A phenylalanine on a loop, flanked by small and aliphatic residues, marks the binding site on elongation factor 1-beta from Methanocella arvoryzae.

Target: MADVVASIRVMPDSADRDLNELMDALKAAVPAGTKFQKFELKPIAFGLKAIMATVTVDDSEGGTEPVEEAWSKVPGVESVNVEATGRAF

Starting minibinder, 91 residues: SPPPEYRYEGIFDKNGRLVEVIRDDNVPPDLLREALRIMRLIRLSADLVGESDDIDLGDYTLRIEIVSAFERDGRRLFRIRFDFFRKEDSQ

The predicted pose of the binder on its target:
Amino acid sequence: MADVVASIRVMPDSADRDLNELMDALKAAVPAGTKFQKFELKPIAFGLKAIMATVTVDDSEGGTEPVEEAWSKVPGVESVNVEATGRAF
Amino acid sequence: SPPPEYRYEGIFDKNGRLVEVIRDDNVPPDLLREALRIMRLIRLSADLVGESDDIDLGDYTLRIEIVSAFERDGRRLFRIRFDFFRKEDSQ
Repeated sequence: MADVVASIRVMPDSADRDLNELMDALKAAVPAGTKFQKFELKPIAFGLKAIMATVTVDDSEGGTEPVEEAWSKVPGVESVNVEATGRAF
Repeated sequence: SPPPEYRYEGIFDKNGRLVEVIRDDNVPPDLLREALRIMRLIRLSADLVGESDDIDLGDYTLRIEIVSAFERDGRRLFRIRFDFFRKEDSQ
């Protein structure tokens, strides 16, 4: 089994969204087979920030698709985009 | 400063939704779609008038400027300008 490290951008649905609550909800929604590593906040414009997530997934079990699906359903999420992947050793 | 490759200007409501187009210098549809998507995520208020921010948008830097605020038909509206500058390292 090969572990994959993925960088995922989560856009909140508005600049008014409480990002601490959103990050807590994202952590709670992490599906089995995904290991959460960290969040970082990236400013976009006018107070809007993206949540940059680092996760480890099992490539043989659908890779990032389970976490993309789970996070897309969290209230307050506008979009979920995988920006980079790499193999973990 | 060099002029933008494209300029777009419109009137937006406080929730960042486009109400009226003032100027469109034939902005490529994909670029305009992304700019309008970003606008819908922003909440506008009069104290942002005069502010601008630059956003990384692929081969372009998008500058969003909140030019003015006014009332029309009981609604607070905002005149907003998009300037698209091609990044120097795009070849």

That phenylalanine is the target's F46. Every structure and outcome here is computed rather than measured, so real binding may differ. Each variant is made from the best design so far, called the parent.

## Variant 1: S52A, D53E, I55V

On binder strand 3, S52 grazes target F46, D53 lies against target A45 and F46 and hydrogen-bonds to the F46 backbone, and I55 rests on A45. When you put S52A, D53E and I55V into the binder, predicted affinity holds. E53 loses the hydrogen bond and V55 only brushes the target, while binder L48 settles against F46, so losses and gains may cancel. The parent stays.

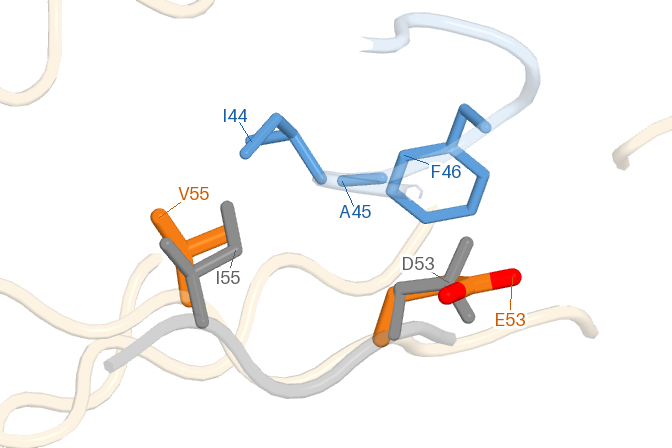
D53E and I55V beside target I44, A45 and F46, with old side chains gray, new ones orange and target residues blue. The close-ups each come from a single predicted structure, whose polar contacts are dashed; the text counts only contacts that most of the models share.

## Variant 2: N26S, I38L

Neither the binder's loop residue N26 nor I38 on helix 1 steadily touches the target. Predicted binding after N26S and I38L improves. S26 makes no lasting contact, but L38 just reaches target I44 and L48. Leucine's shape may suit that hydrophobic patch, though neither mutation is tested alone. Both carry forward.

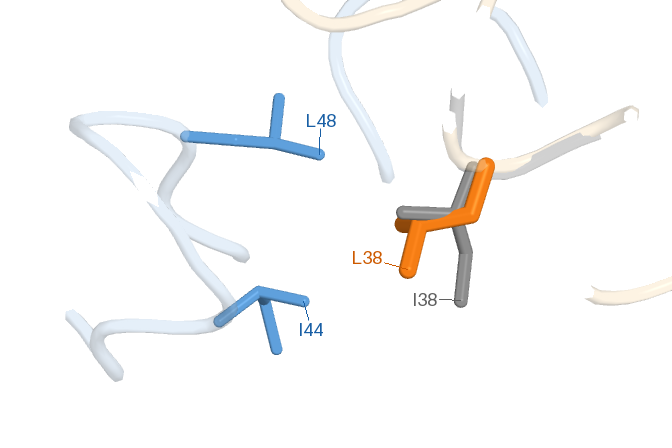
I38L beside target I44 and L48.

## Variant 3: L48Y, R76T

Binder loop residue L48 grazes target F46, while R76 on strand 5 has no steady contact. If L48Y and R76T are made, the binder is expected to bind worse. Y48 leans on F46 and binder R37 and I42 gain contacts, but binder D53 loses A45 and its hydrogen bond, and binder R43 leaves target D16. These losses may outweigh the gains. The pair is dropped.

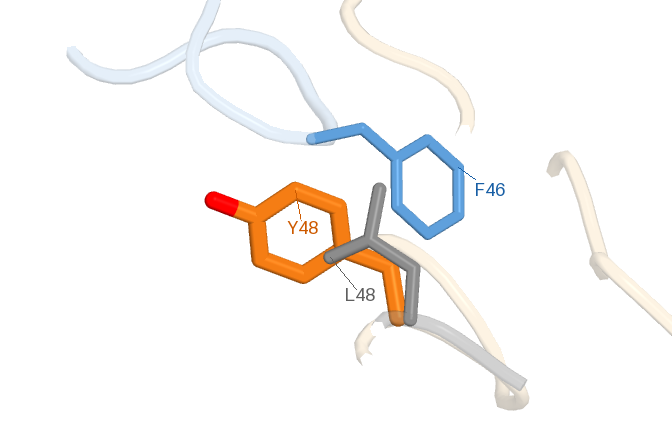
Binder L48Y beside target F46.

## Variant 4: D53F

D53F puts an aromatic ring where the binder's aspartate meets target A45 and F46. The modelled complex binds far less tightly than the parent's. No reliable pose emerges, so crowding at the target loop is only a possible cause. D53 stays.

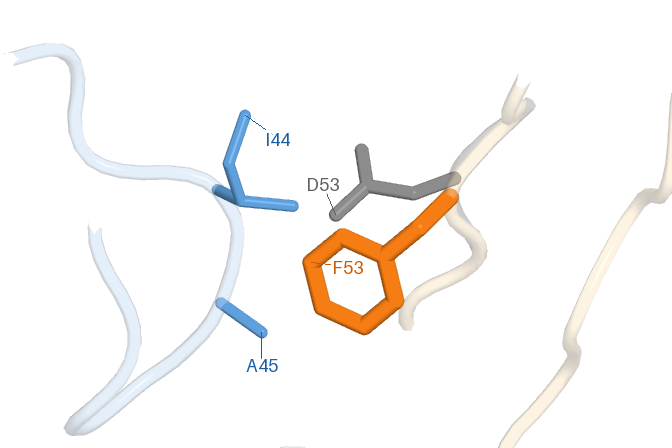
D53F near target I44 and A45, with the old binder laid onto the new pose.

## Variant 5: D53Y

D53Y replaces the same aspartate, hydrogen-bonded to the target backbone, with a ring bearing a hydroxyl. When you put it into the binder, predicted affinity falls sharply. The pose is again uncertain, and the two results suggest that a bulky ring fits poorly here. The parent is unchanged.

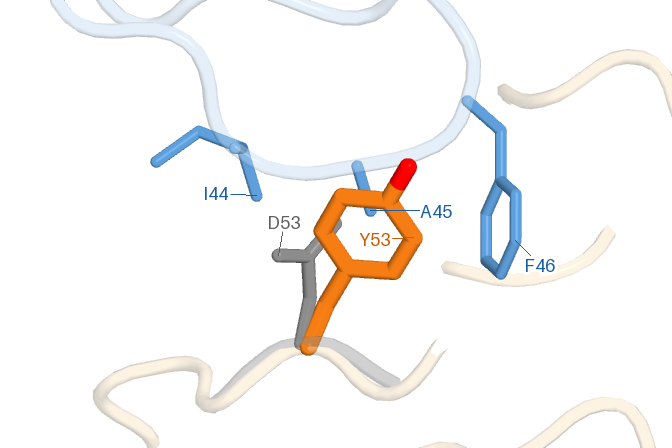
D53Y near target I44, A45 and F46, with the old binder laid onto the new pose.

## Variant 6: D53E

D53E lengthens the binder's acid beside target A45 and F46 by one carbon. Computed binding after this mutation improves. E53 still meets both residues but gives up the hydrogen bond, so the contacts do not explain the gain. In variant 1, the accompanying mutations may have masked it. E53 joins the parent.

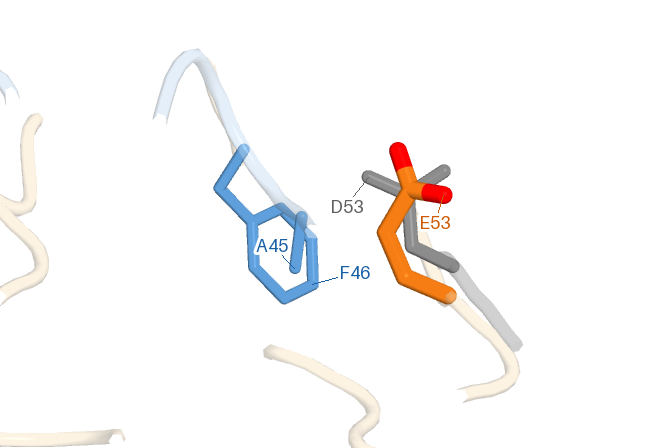
D53E beside target A45 and F46.

## Variant 7: V21P, L38I, S90D

Binder L38 brushes target I44 and L48, while V21 on strand 2 and S90 near the chain's end lack steady contacts. If V21P, L38I and S90D are made, the binder is predicted to bind worse. Position 38 loses its contacts, and binder I42 leaves target L48. The reversal may be responsible, but proline can also disrupt a strand. None is kept.

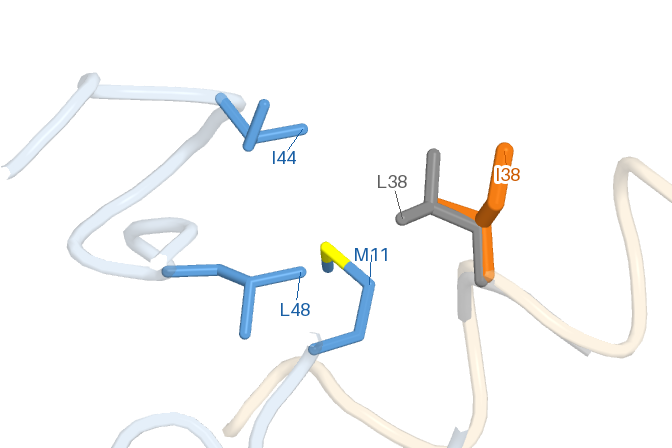
L38I near target M11, I44 and L48.

## Variant 8: E53V, I64W

Binder E53 meets target A45 and F46, and I64 on strand 4 touches F46. The E53V and I64W variant is modelled to bind about as tightly as the parent. V53 keeps its partners, W64 and binder I42 reach A45, and binder R43 loses target D16. In this pairing, a charge at 53 seems dispensable. The parent stays.

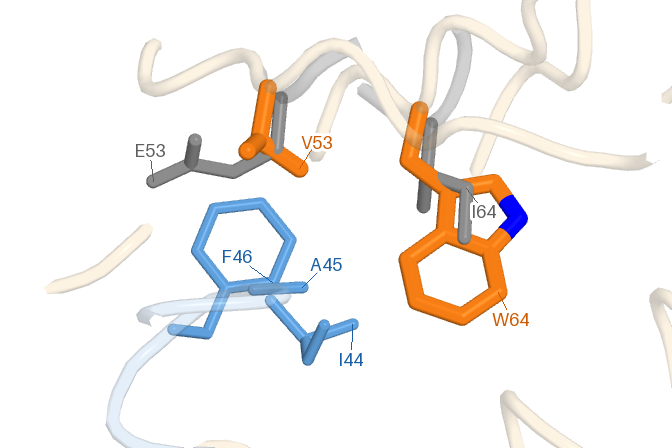
E53V and I64W beside target I44, A45 and F46.

## Variant 9: I55D

Binder I55 rests on target A45. When you introduce I55D, predicted affinity drops steeply, and no dependable pose remains. A carboxylate against alanine's methyl group would probably shed water without gaining a polar partner. I55 is retained.

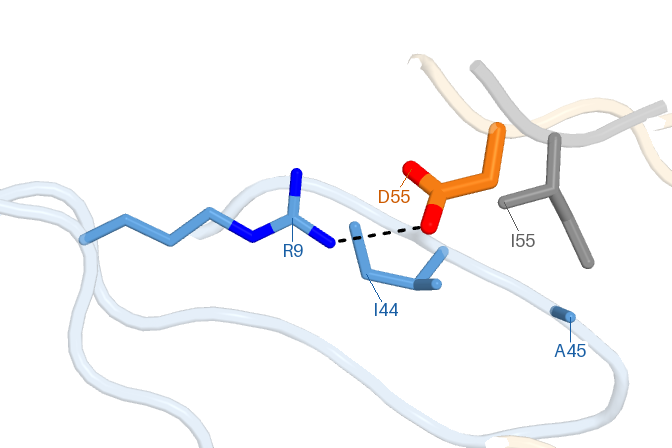
I55D near target R9, I44 and A45.

## Variant 10: L41R

On helix 1, binder L41 sits among target D13, L48 and E78, and its backbone hydrogen-bonds to that of target A15. Predicted binding after L41R deteriorates greatly. R41 keeps these contacts and adds a salt bridge to E78, while binder I42 loses target L48. The cost of partly burying a charge may exceed the bridge's worth. L41 stays.

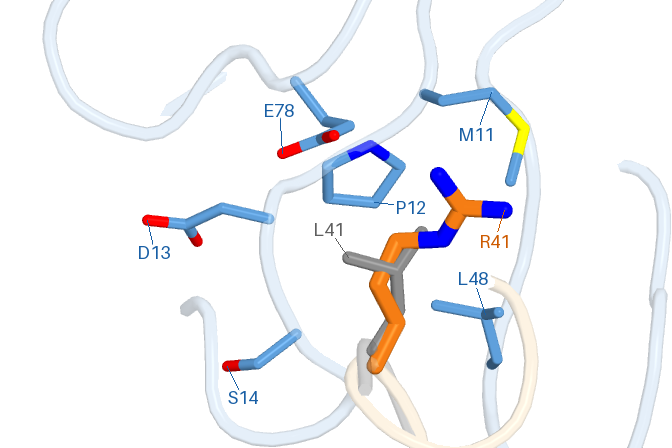
L41R among target M11, P12, D13, S14, L48 and E78.

## Variant 11: L41W, S52H, I66F

Binder L41 contacts target D13, A15, L48 and E78, S52 grazes target F46, and I66 on strand 4 presses against F46. If L41W, S52H and I66F are made, the binder is expected to bind far worse. It cannot be placed with confidence. Three larger side chains may overfill the interface, but none can be singled out. All are discarded.

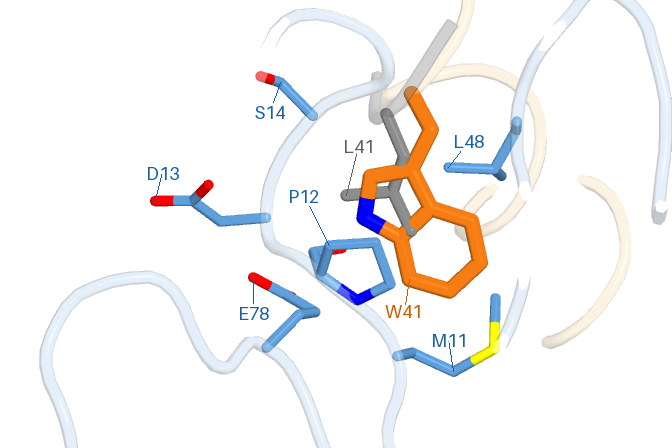
L41W among target M11, P12, D13, S14, L48 and E78.

## Variant 12: A46E, L48Y, S52A

In the binder, loop residue A46 has no steady contact, L48 now lies against target F46, and S52 skims it. The A46E, L48Y and S52A variant is modelled to bind more tightly than the parent. The new residues make much the same contacts, leaving the gain unexplained. L48Y also appears in the weaker variant 3, so context seems to matter. All three carry forward.

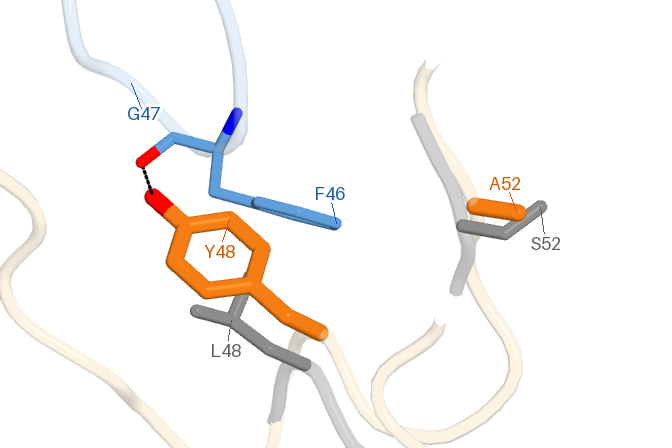
Binder L48Y and S52A beside target F46 and G47.

## Variant 13: Y48V

Binder Y48 leans on target F46. When you put in Y48V, predicted affinity holds. Valine also reaches F46, suggesting that nonpolar contact suffices here without a ring. The parent keeps Y48.

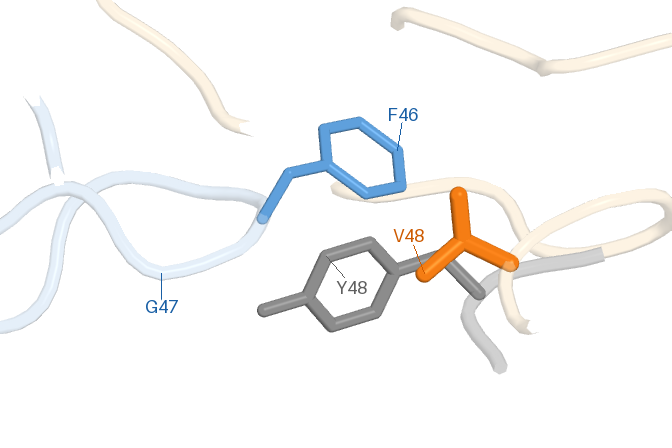
Y48V beside target F46 and G47.

## Variant 14: I64W, I66F

Binder I64 and I66 both touch target F46. Computed binding after I64W and I66F deteriorates severely. Both rings meet F46, W64 adds target A45, and binder E53 gains a hydrogen bond to the F46 backbone, but binder I42 loses F46. Since W64 is tolerated beside V53, I66F or the combined bulk may crowd the site. Neither is kept.

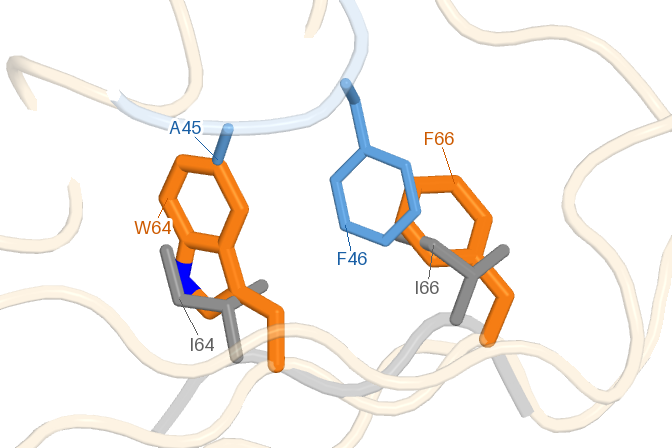
I64W and I66F beside target A45 and F46.

## Variant 15: R37Q, I55Y, I66V

Binder R37 on helix 1 forms a salt bridge with target E78, while I55 and I66 touch target A45 and F46 respectively. If R37Q, I55Y and I66V are made, the binder is predicted to bind much worse. V66 still meets F46, but the bridge disappears, Y55 shifts to target I44, and binder I42 loses target L48. Any of these changes could contribute. The parent stands.

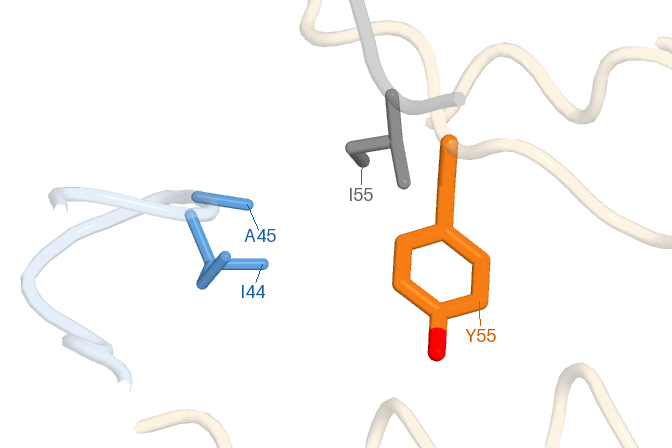
I55Y beside target I44 and A45.

## Variant 16: S45K

Binder loop residue S45 has no lasting target contact. The S45K variant is modelled to bind more tightly than the parent. K45 has none either, so contacts offer no explanation, though longer-range attraction to the acidic target is plausible. K45 is kept.

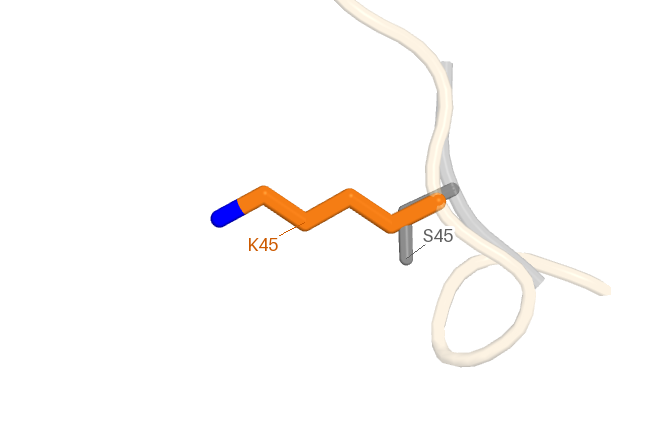
S45K, with no target residue close enough to be drawn.

## Variant 17: E53Y, I55W, I64L

Binder E53 touches target A45 and F46, I55 touches A45, and I64 touches F46. When you introduce E53Y, I55W and I64L, predicted affinity falls sharply. L64 keeps F46, but Y53 spreads onto target I44 and W55 moves to target M11 and L48. Binder L41 loses target L48, and binder R43 and Y48 trade old contacts for new ones. The large rings probably push the binder out of position. The variant is set aside.

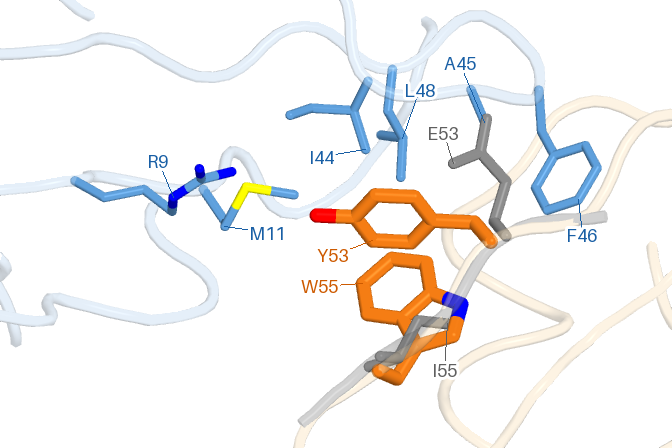
E53Y and I55W near target R9, M11, I44, A45, F46 and L48, with the old binder laid onto the new pose.

## What the predictions favor

The best design is variant 16, carrying N26S, I38L, S45K, A46E, L48Y, S52A and D53E. It is predicted to bind far better than the start, through a confidently modelled interface.

Final sequence: SPPPEYRYEGIFDKNGRLVEVIRDDSVPPDLLREALRLMRLIRLKEDYVGEAEDIDLGDYTLRIEIVSAFERDGRRLFRIRFDFFRKEDSQ

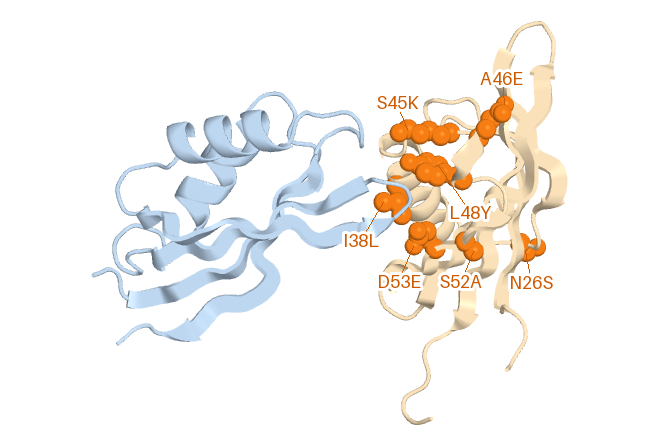
The final complex, with the target pale blue, the binder pale orange and side chains that differ from the start as orange spheres.

The predictions favor surrounding target F46 with medium-sized aliphatic side chains, here binder I42, I64 and I66, with another at 55 against target A45. At binder 48, tyrosine adds a hydrogen bond to the F46 backbone, yet valine does about as well. At 53, glutamate outperforms aspartate. On helix 1, binder L41 fits among target D13, L48 and E78, while R37 pairs with E78 and nearby R43 rests on target D16. Around the edge, lysine at binder 45 is favored, and leucine at 38 may help.

The predictions disfavor aromatic rings at binder 53, aspartate at 55, arginine at 41, and several enlarged side chains at once. Extra contacts alone do not ensure stronger predicted binding: the gains come from modest changes around a preserved hydrophobic core.